The surface that this binder covers is largely helical, lined with methionine, leucine and phenylalanine and interspersed with acidic residues. It belongs to a sulfhydryl light chain from oysters (Ostreidae), and a 79-residue minibinder meets it with two helices.

The target sequence is: MASMANSSHLSEIKTLFSTFDKNKDGYLTSKEVAALLQSGKLSANVPYNAIQKVVREVEKRDKKMVNITQLMEVLGRHCSEFNPMADMMEAFKVFDKNGDGVISVSELRHVMNNLGERLTDRELQQMFRNADQDGDGEINFNEFLKMMTNS

The starting binder is: SVYIKIIMLRVLRYDLQNTVDPRLRLAKAIRNRRIARYFKAQRDESLGANPGLPEEMRRQYRDAIDDLEALADEVIRQN

Predicted structure:
Amino acid sequence: MASMANSSHLSEIKTLFSTFDKNKDGYLTSKEVAALLQSGKLSANVPYNAIQKVVREVEKRDKKMVNITQLMEVLGRHCSEFNPMADMMEAFKVFDKNGDGVISVSELRHVMNNLGERLTDRELQQMFRNADQDGDGEINFNEFLKMMTNS
Amino acid sequence: SVYIKIIMLRVLRYDLQNTVDPRLRLAKAIRNRRIARYFKAQRDESLGANPGLPEEMRRQYRDAIDDLEALADEVIRQN
Repeated sequence: MASMANSSHLSEIKTLFSTFDKNKDGYLTSKEVAALLQSGKLSANVPYNAIQKVVREVEKRDKKMVNITQLMEVLGRHCSEFNPMADMMEAFKVFDKNGDGVISVSELRHVMNNLGERLTDRELQQMFRNADQDGDGEINFNEFLKMMTNS
Repeated sequence: SVYIKIIMLRVLRYDLQNTVDPRLRLAKAIRNRRIARYFKAQRDESLGANPGLPEEMRRQYRDAIDDLEALADEVIRQN
């Protein structure tokens, strides 16, 4: 894909490639590619099924490894699956006014009131409990994105 | 859940409506159109995974997706 090969994306991919290339042989294993994608540094919040598709393509290769050119080709075939998720991560900042990486109950209530939605406190608390997988009373970005992308 | 998706989609539409800087507004519209189309493509799977979901909630989900896409398209067309 031409958009994945522009000079700014190439520089980012090259830097990340060298970070995850443990033995510095110019190739990444499928495990290293998965770790690169899960890191969120190339594209924030890559869906698990997109990661598995990329991993399977790498594993189908005779050496089960990719150099940087081959990695860019594989990523180019799946770039549309990544872009909406990265865009959703940037959109999360609409909720996170103070930039602390979480949405509190009060921030969500404020946003809901601006929309004209009148949820009861019970309804709002229930929504928070369903989203709050680690039980800390706040929704972090990863929890929110998982819920947005899993079903 | 479907309800959280409805909330997210509505928040994005509200945010776009209230963004006045023309360059930022266009950038948000392009992003929001991609997000709306992502949810539209998986809409039937999401609704099917929630068979007990009330018809009103199903309607709100369809509307939230379509309304976000429509506003985003309008902003893009104006530029």

Every structure and every effect on binding described here is computed, not measured. Each design is made from, and compared with, the best binder so far, called the parent.

The first design carries R31G, replacing a second-helix arginine that rests against the target's Asp87. The predicted interface is plausibly as stable as before, and the parent is retained. Glycine scarcely reaches Asp87, and the binder shifts, giving up some first-helix packing while its Tyr38 meets target Thr149. The arginine appears dispensable.

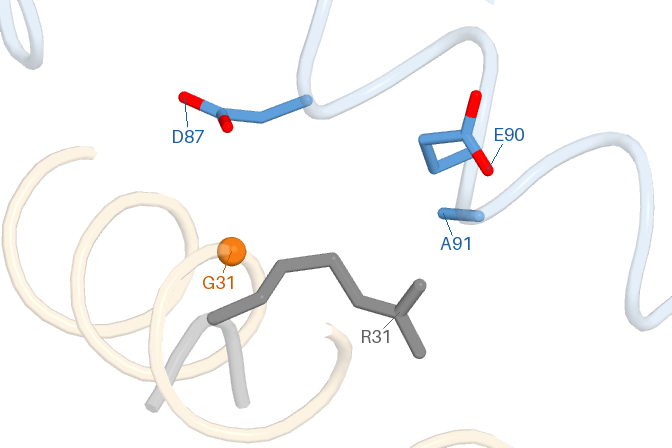
R31G beside target Asp87, Glu90 and Ala91, with the old side chain gray, the new one orange and target residues blue. The close-ups each come from a single predicted structure, whose polar contacts are dashed; the text follows the consensus of the predictions, so the two can differ.

Q42R replaces a second-helix glutamine that has no lasting contact with the target. The variant is predicted to bind better and becomes the parent. Arg42 hydrogen bonds to the target backbone at Asn45 and Glu81 and lies against Pro47. Its length and several hydrogen bond donors probably let it reach carbonyl groups that glutamine cannot.

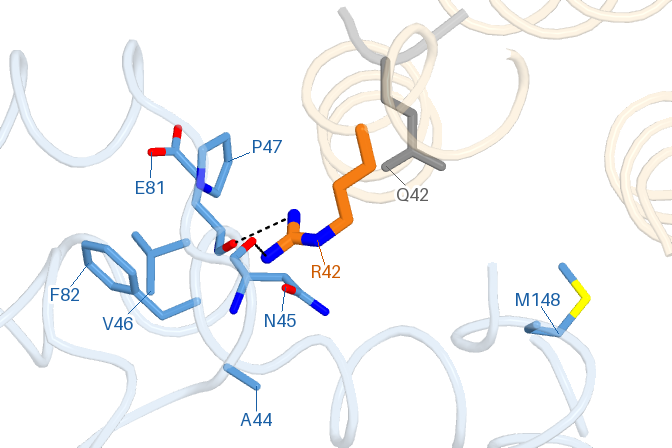
Q42R with target Asn45, Pro47 and Glu81.

In the first helix, I4W replaces an isoleucine that touches target Met127. With tryptophan in place, the modelled target is engaged far better than by the parent, and the replacement is carried forward. Trp4 keeps Met127 and adds the target's Leu108, Ala131, Ile139 and Met147. The broad indole ring seems to fill a hydrophobic pocket that isoleucine leaves mostly empty.

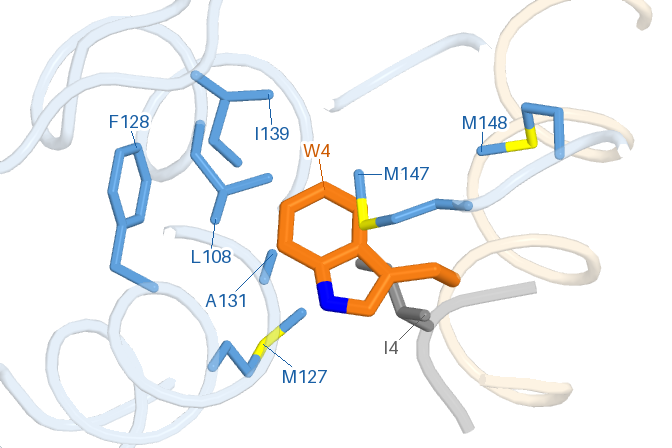
I4W among target Leu108, Met127, Ala131, Ile139 and Met147.

R10F removes a first-helix arginine that lies along target Leu115 and forms a salt bridge with Glu117. The model says this weakens the interface, so it is set aside. Phenylalanine only grazes those two residues, suggesting that the rigid ring cannot follow the surface as a flexible chain does.

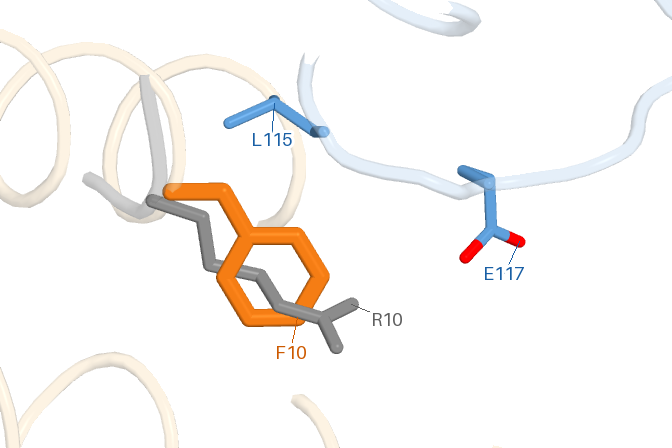
R10F with target Leu115 and Glu117.

R10L exchanges the same arginine, with the same partners, for leucine. This form is expected to grip the target about as tightly, and the parent stands. Leucine loses the salt bridge but still packs against target Leu115. Lost packing is therefore a likelier explanation than lost charge for the phenylalanine result.

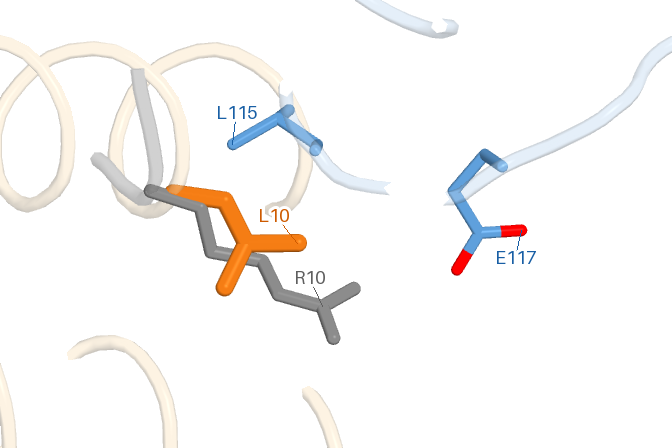
R10L with target Leu115 and Glu117.

Y38W and E45A come together in the second helix. The tyrosine touches target Glu81, Pro84, Met88 and Thr149, and the glutamate hydrogen bonds to target Ser151. The computed interface is about as stable as before, and neither replacement is kept. Trp38 retains the tyrosine's partners, adds target Met148 and bonds to the backbone of Ser80, while Ala45 loses contact. A gain may offset a loss, or both may matter little.

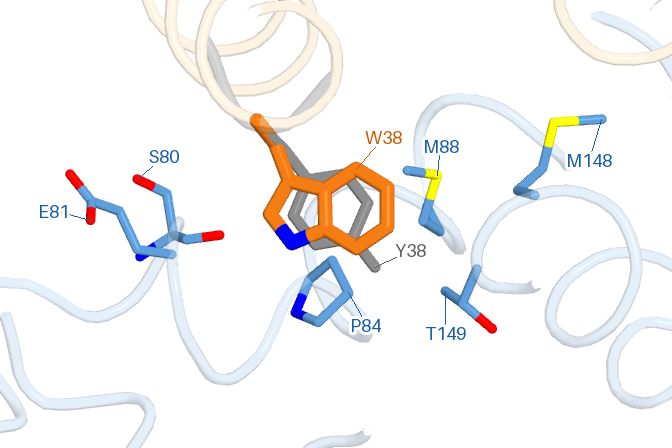
Y38W with target Ser80, Glu81, Pro84, Met88, Met148 and Thr149.

E45R alone reverses the charge of the glutamate bonded to target Ser151. The variant is predicted to bind about as well, leaving the parent unchanged. Arginine merely brushes Ser151, so this hydrogen bond to the end of the target chain probably contributes little.

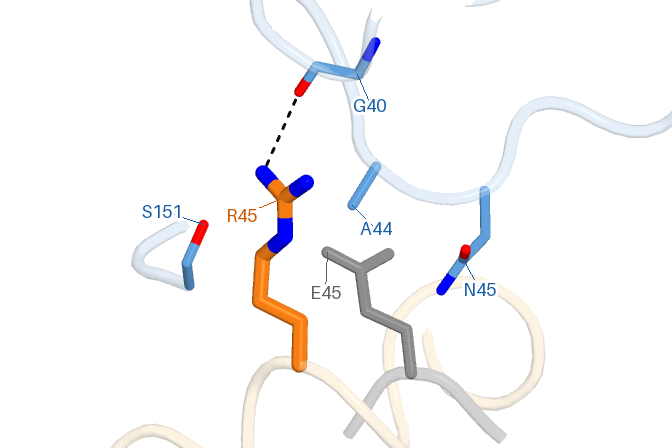
E45R near target Ala44, Asn45 and Ser151.

Y38L puts a smaller side chain in place of the ring that spans target Glu81, Pro84, Met88 and Thr149. In the model, the target is engaged about as well as by the parent, which stays. Leucine makes only glancing contacts, while binder Ile35 picks up target Met88. A large ring seems optional here.

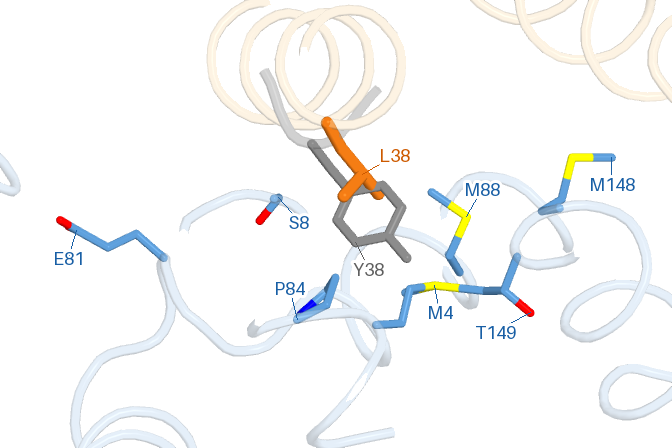
Y38L with target Met4, Glu81, Pro84, Met88 and Thr149.

The next design combines V11A and I30R. The first-helix valine touches target Val94, Phe95, Val111 and Leu115, whereas the second-helix isoleucine has no regular partner on the target. The model says the pair strengthens the interface, and both enter the parent. Ala11 touches only Phe95, Arg30 stays clear of the target, and binder Ile7 gains Leu115. A smaller residue may let the first helix settle more comfortably, although this design cannot separate the two replacements.

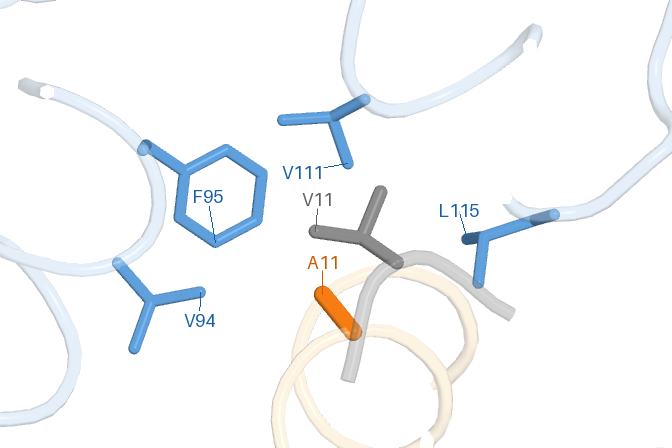
V11A with target Val94, Phe95, Val111 and Leu115.

R37V replaces a second-helix arginine that makes no persistent contact with the target. The predicted grip is about as tight, and the replacement is not adopted. Valine meets target Glu81, and binder Arg34 meets target Ser80. Such packing against polar residues presumably adds little.

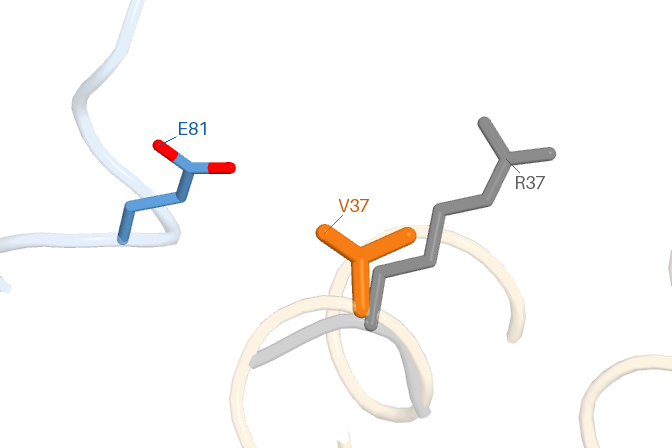
R37V beside target Glu81, with the old binder laid onto the new pose.

R34Y replaces the second-helix arginine that forms a salt bridge with target Asp87. The modelled interface is far less stable, and the arginine stays. Tyrosine lies against Asp87 but cannot balance its charge, which is a likely cause. Binder Ile7 also loses target Leu115.

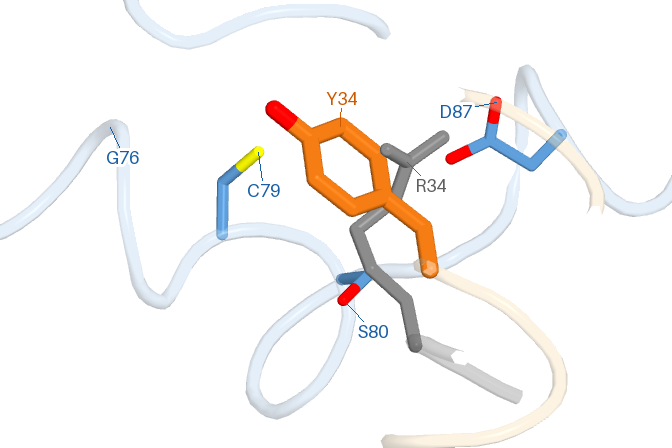
R34Y with target Cys79, Ser80 and Asp87, the old binder overlaid on the new pose.

R33H changes the neighboring arginine, which has no consistent target contact. The variant is expected to bind about as well and is not carried forward. Histidine finds no partner either, as befits a position outside the interface.

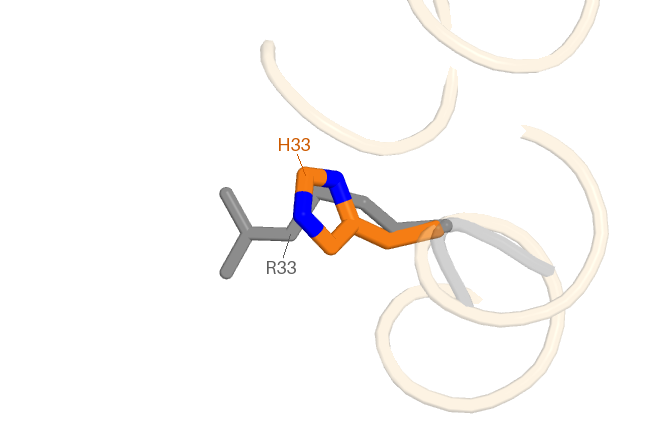
R33H, with the old binder laid onto the new pose and no target residue near enough to draw.

R34T substitutes a short polar side chain for the arginine paired with target Asp87. With threonine in place, predicted engagement is worse, and the parent is retained. Threonine touches Asp87 without a salt bridge, and binder Ile7 again loses target Leu115. Since a large and a small neutral residue both fall short, the positive charge probably matters.

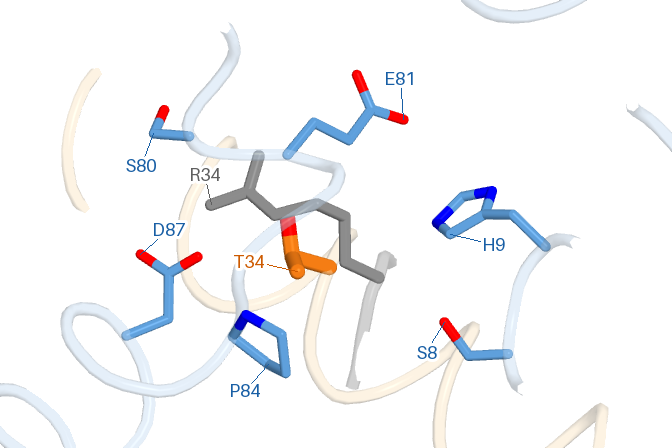
R34T with target Ser80, Glu81, Pro84 and Asp87.

K5I and F39Y alter one residue in each helix. Both old side chains touch target Met148; the lysine also bonds to the target backbone at Asn150, and the phenylalanine touches Met88. The model says the pair leaves the interface about as strong, so the parent stands. Ile5 keeps only the packing, while Tyr39 trades its packing for a hydrogen bond to the Met148 backbone. The new bond may compensate for what is lost.

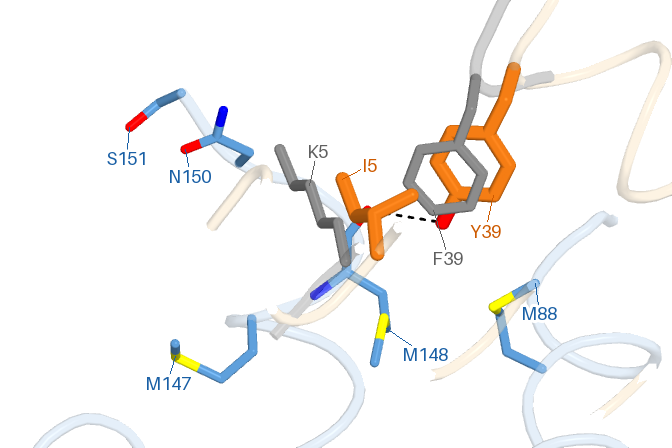
K5I and F39Y with target Met88, Met148 and Asn150.

I35Y enlarges a second-helix residue that rests on target Asp87. This form is predicted to grip far less tightly and is dropped. The model cannot place it reliably on the target, so no new contacts can be read. The ring may simply be too bulky for the space.

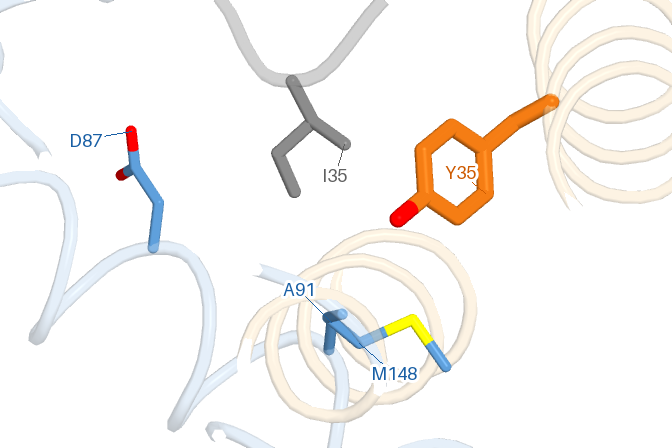
I35Y laid onto the parent's pose, with target Asp87, Ala91 and Met148.

R30N and R37N replace two second-helix arginines, neither in sustained contact with the target. The computed interface is plausibly as stable as before, and the parent is unchanged. The asparagines also remain free of the target. This suggests that the earlier gain from V11A and I30R does not depend on arginine at position 30.

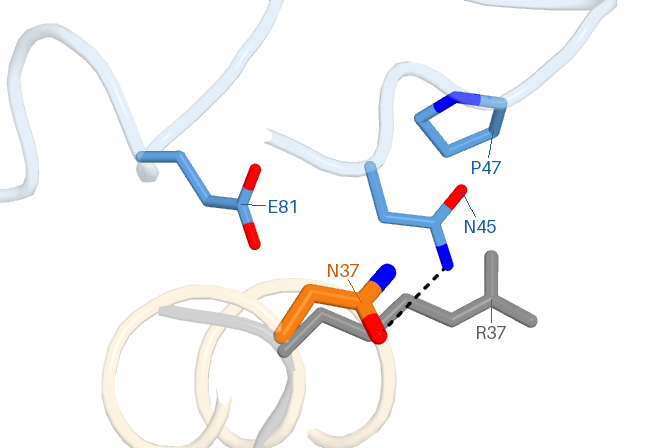
R37N near target Asn45, Pro47 and Glu81, the old binder overlaid on the new pose.

K5F and A11V are paired in the first helix, where the lysine contacts target Met148 and Asn150 and the alanine touches target Phe95. The variant is predicted to bind far worse, and neither replacement is kept. Phe5 retains Met148 but loses the hydrogen bond. Val11 adds target Val111 and Leu115, while binder Ile7 leaves Phe95 and Leu115 for Glu117. Crowding by valine would agree with the earlier design at position 11, but Phe5 may share the responsibility.

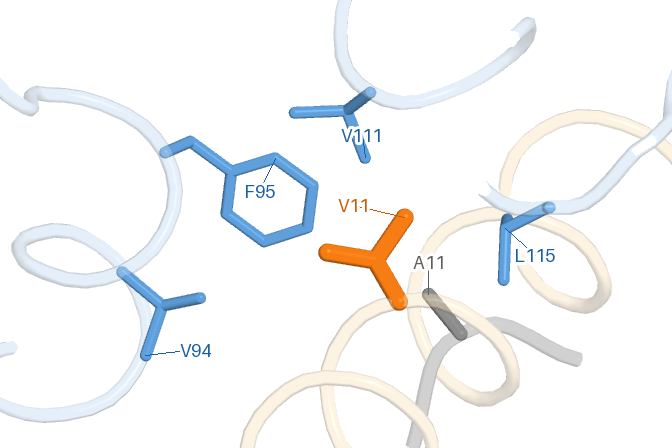
A11V with target Val94, Phe95, Val111 and Leu115.

F39I replaces the second-helix ring lying against target Met88 and Met148. The model says this weakens the interface, and phenylalanine stays. Isoleucine hardly reaches Met148, and binder Ile7 loses target Phe95, although binder Ile35 gains Met88. The shorter side chain apparently supplies neither phenylalanine's packing nor tyrosine's hydrogen bond.

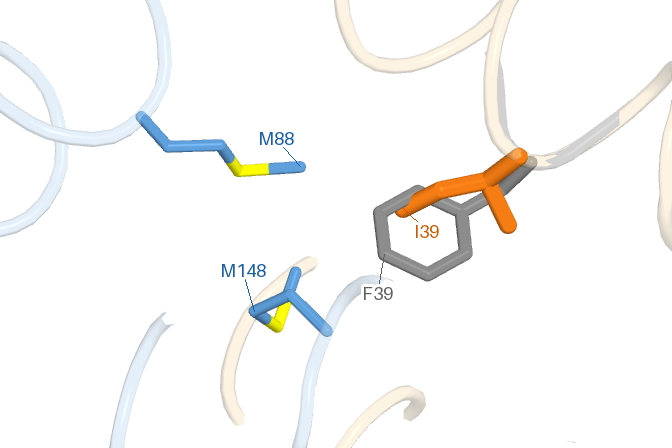
F39I with target Met88 and Met148, the old binder laid onto the new pose.

The best design carries I4W, V11A, I30R and Q42R. Its interface is confidently modelled, and it is predicted to bind far better than the starting binder.

Its sequence is: SVYWKIIMLRALRYDLQNTVDPRLRLAKARRNRRIARYFKARRDESLGANPGLPEEMRRQYRDAIDDLEALADEVIRQN

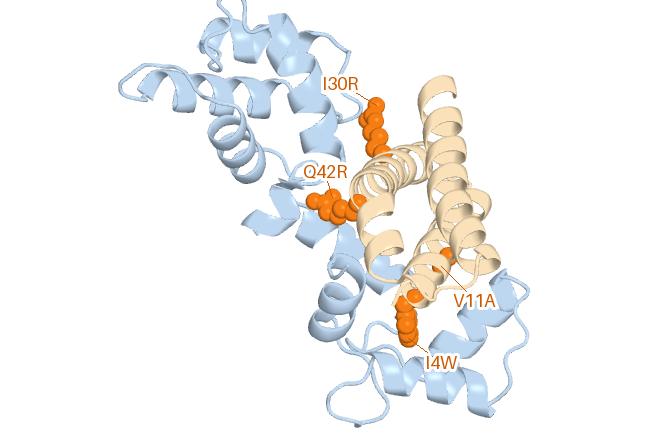
The final complex, with the target pale blue, the binder pale orange and side chains that differ from the start as orange spheres.

The predictions favor a first helix that fits the target's hydrophobic surface closely. Binder position 4 wants a large aromatic residue: tryptophan sits among target Leu108, Met127, Ala131, Ile139 and Met147, and in the final model also bonds to the Met127 backbone. Binder Ile7 and Met8, never varied, pack around target Phe95. Alanine appears preferable to valine at position 11, though it is only tested alongside other replacements. Position 10 accepts arginine or leucine, both of which lie against target Leu115.

On the second helix, the predictions favor arginine at position 34 to pair with target Asp87, isoleucine over tyrosine at 35, and an aromatic ring at 39 beside target Met148. Arginine is also favored at 42, although its initial contacts do not persist in the final model and so explain its benefit only in part. Positions 30, 31, 33, 37, 38 and 45 tolerate the replacements tried. The changes to avoid are a neutral residue at 34, a ring at 10 or 35, a short branched side chain at 39, and phenylalanine at 5 combined with valine at 11.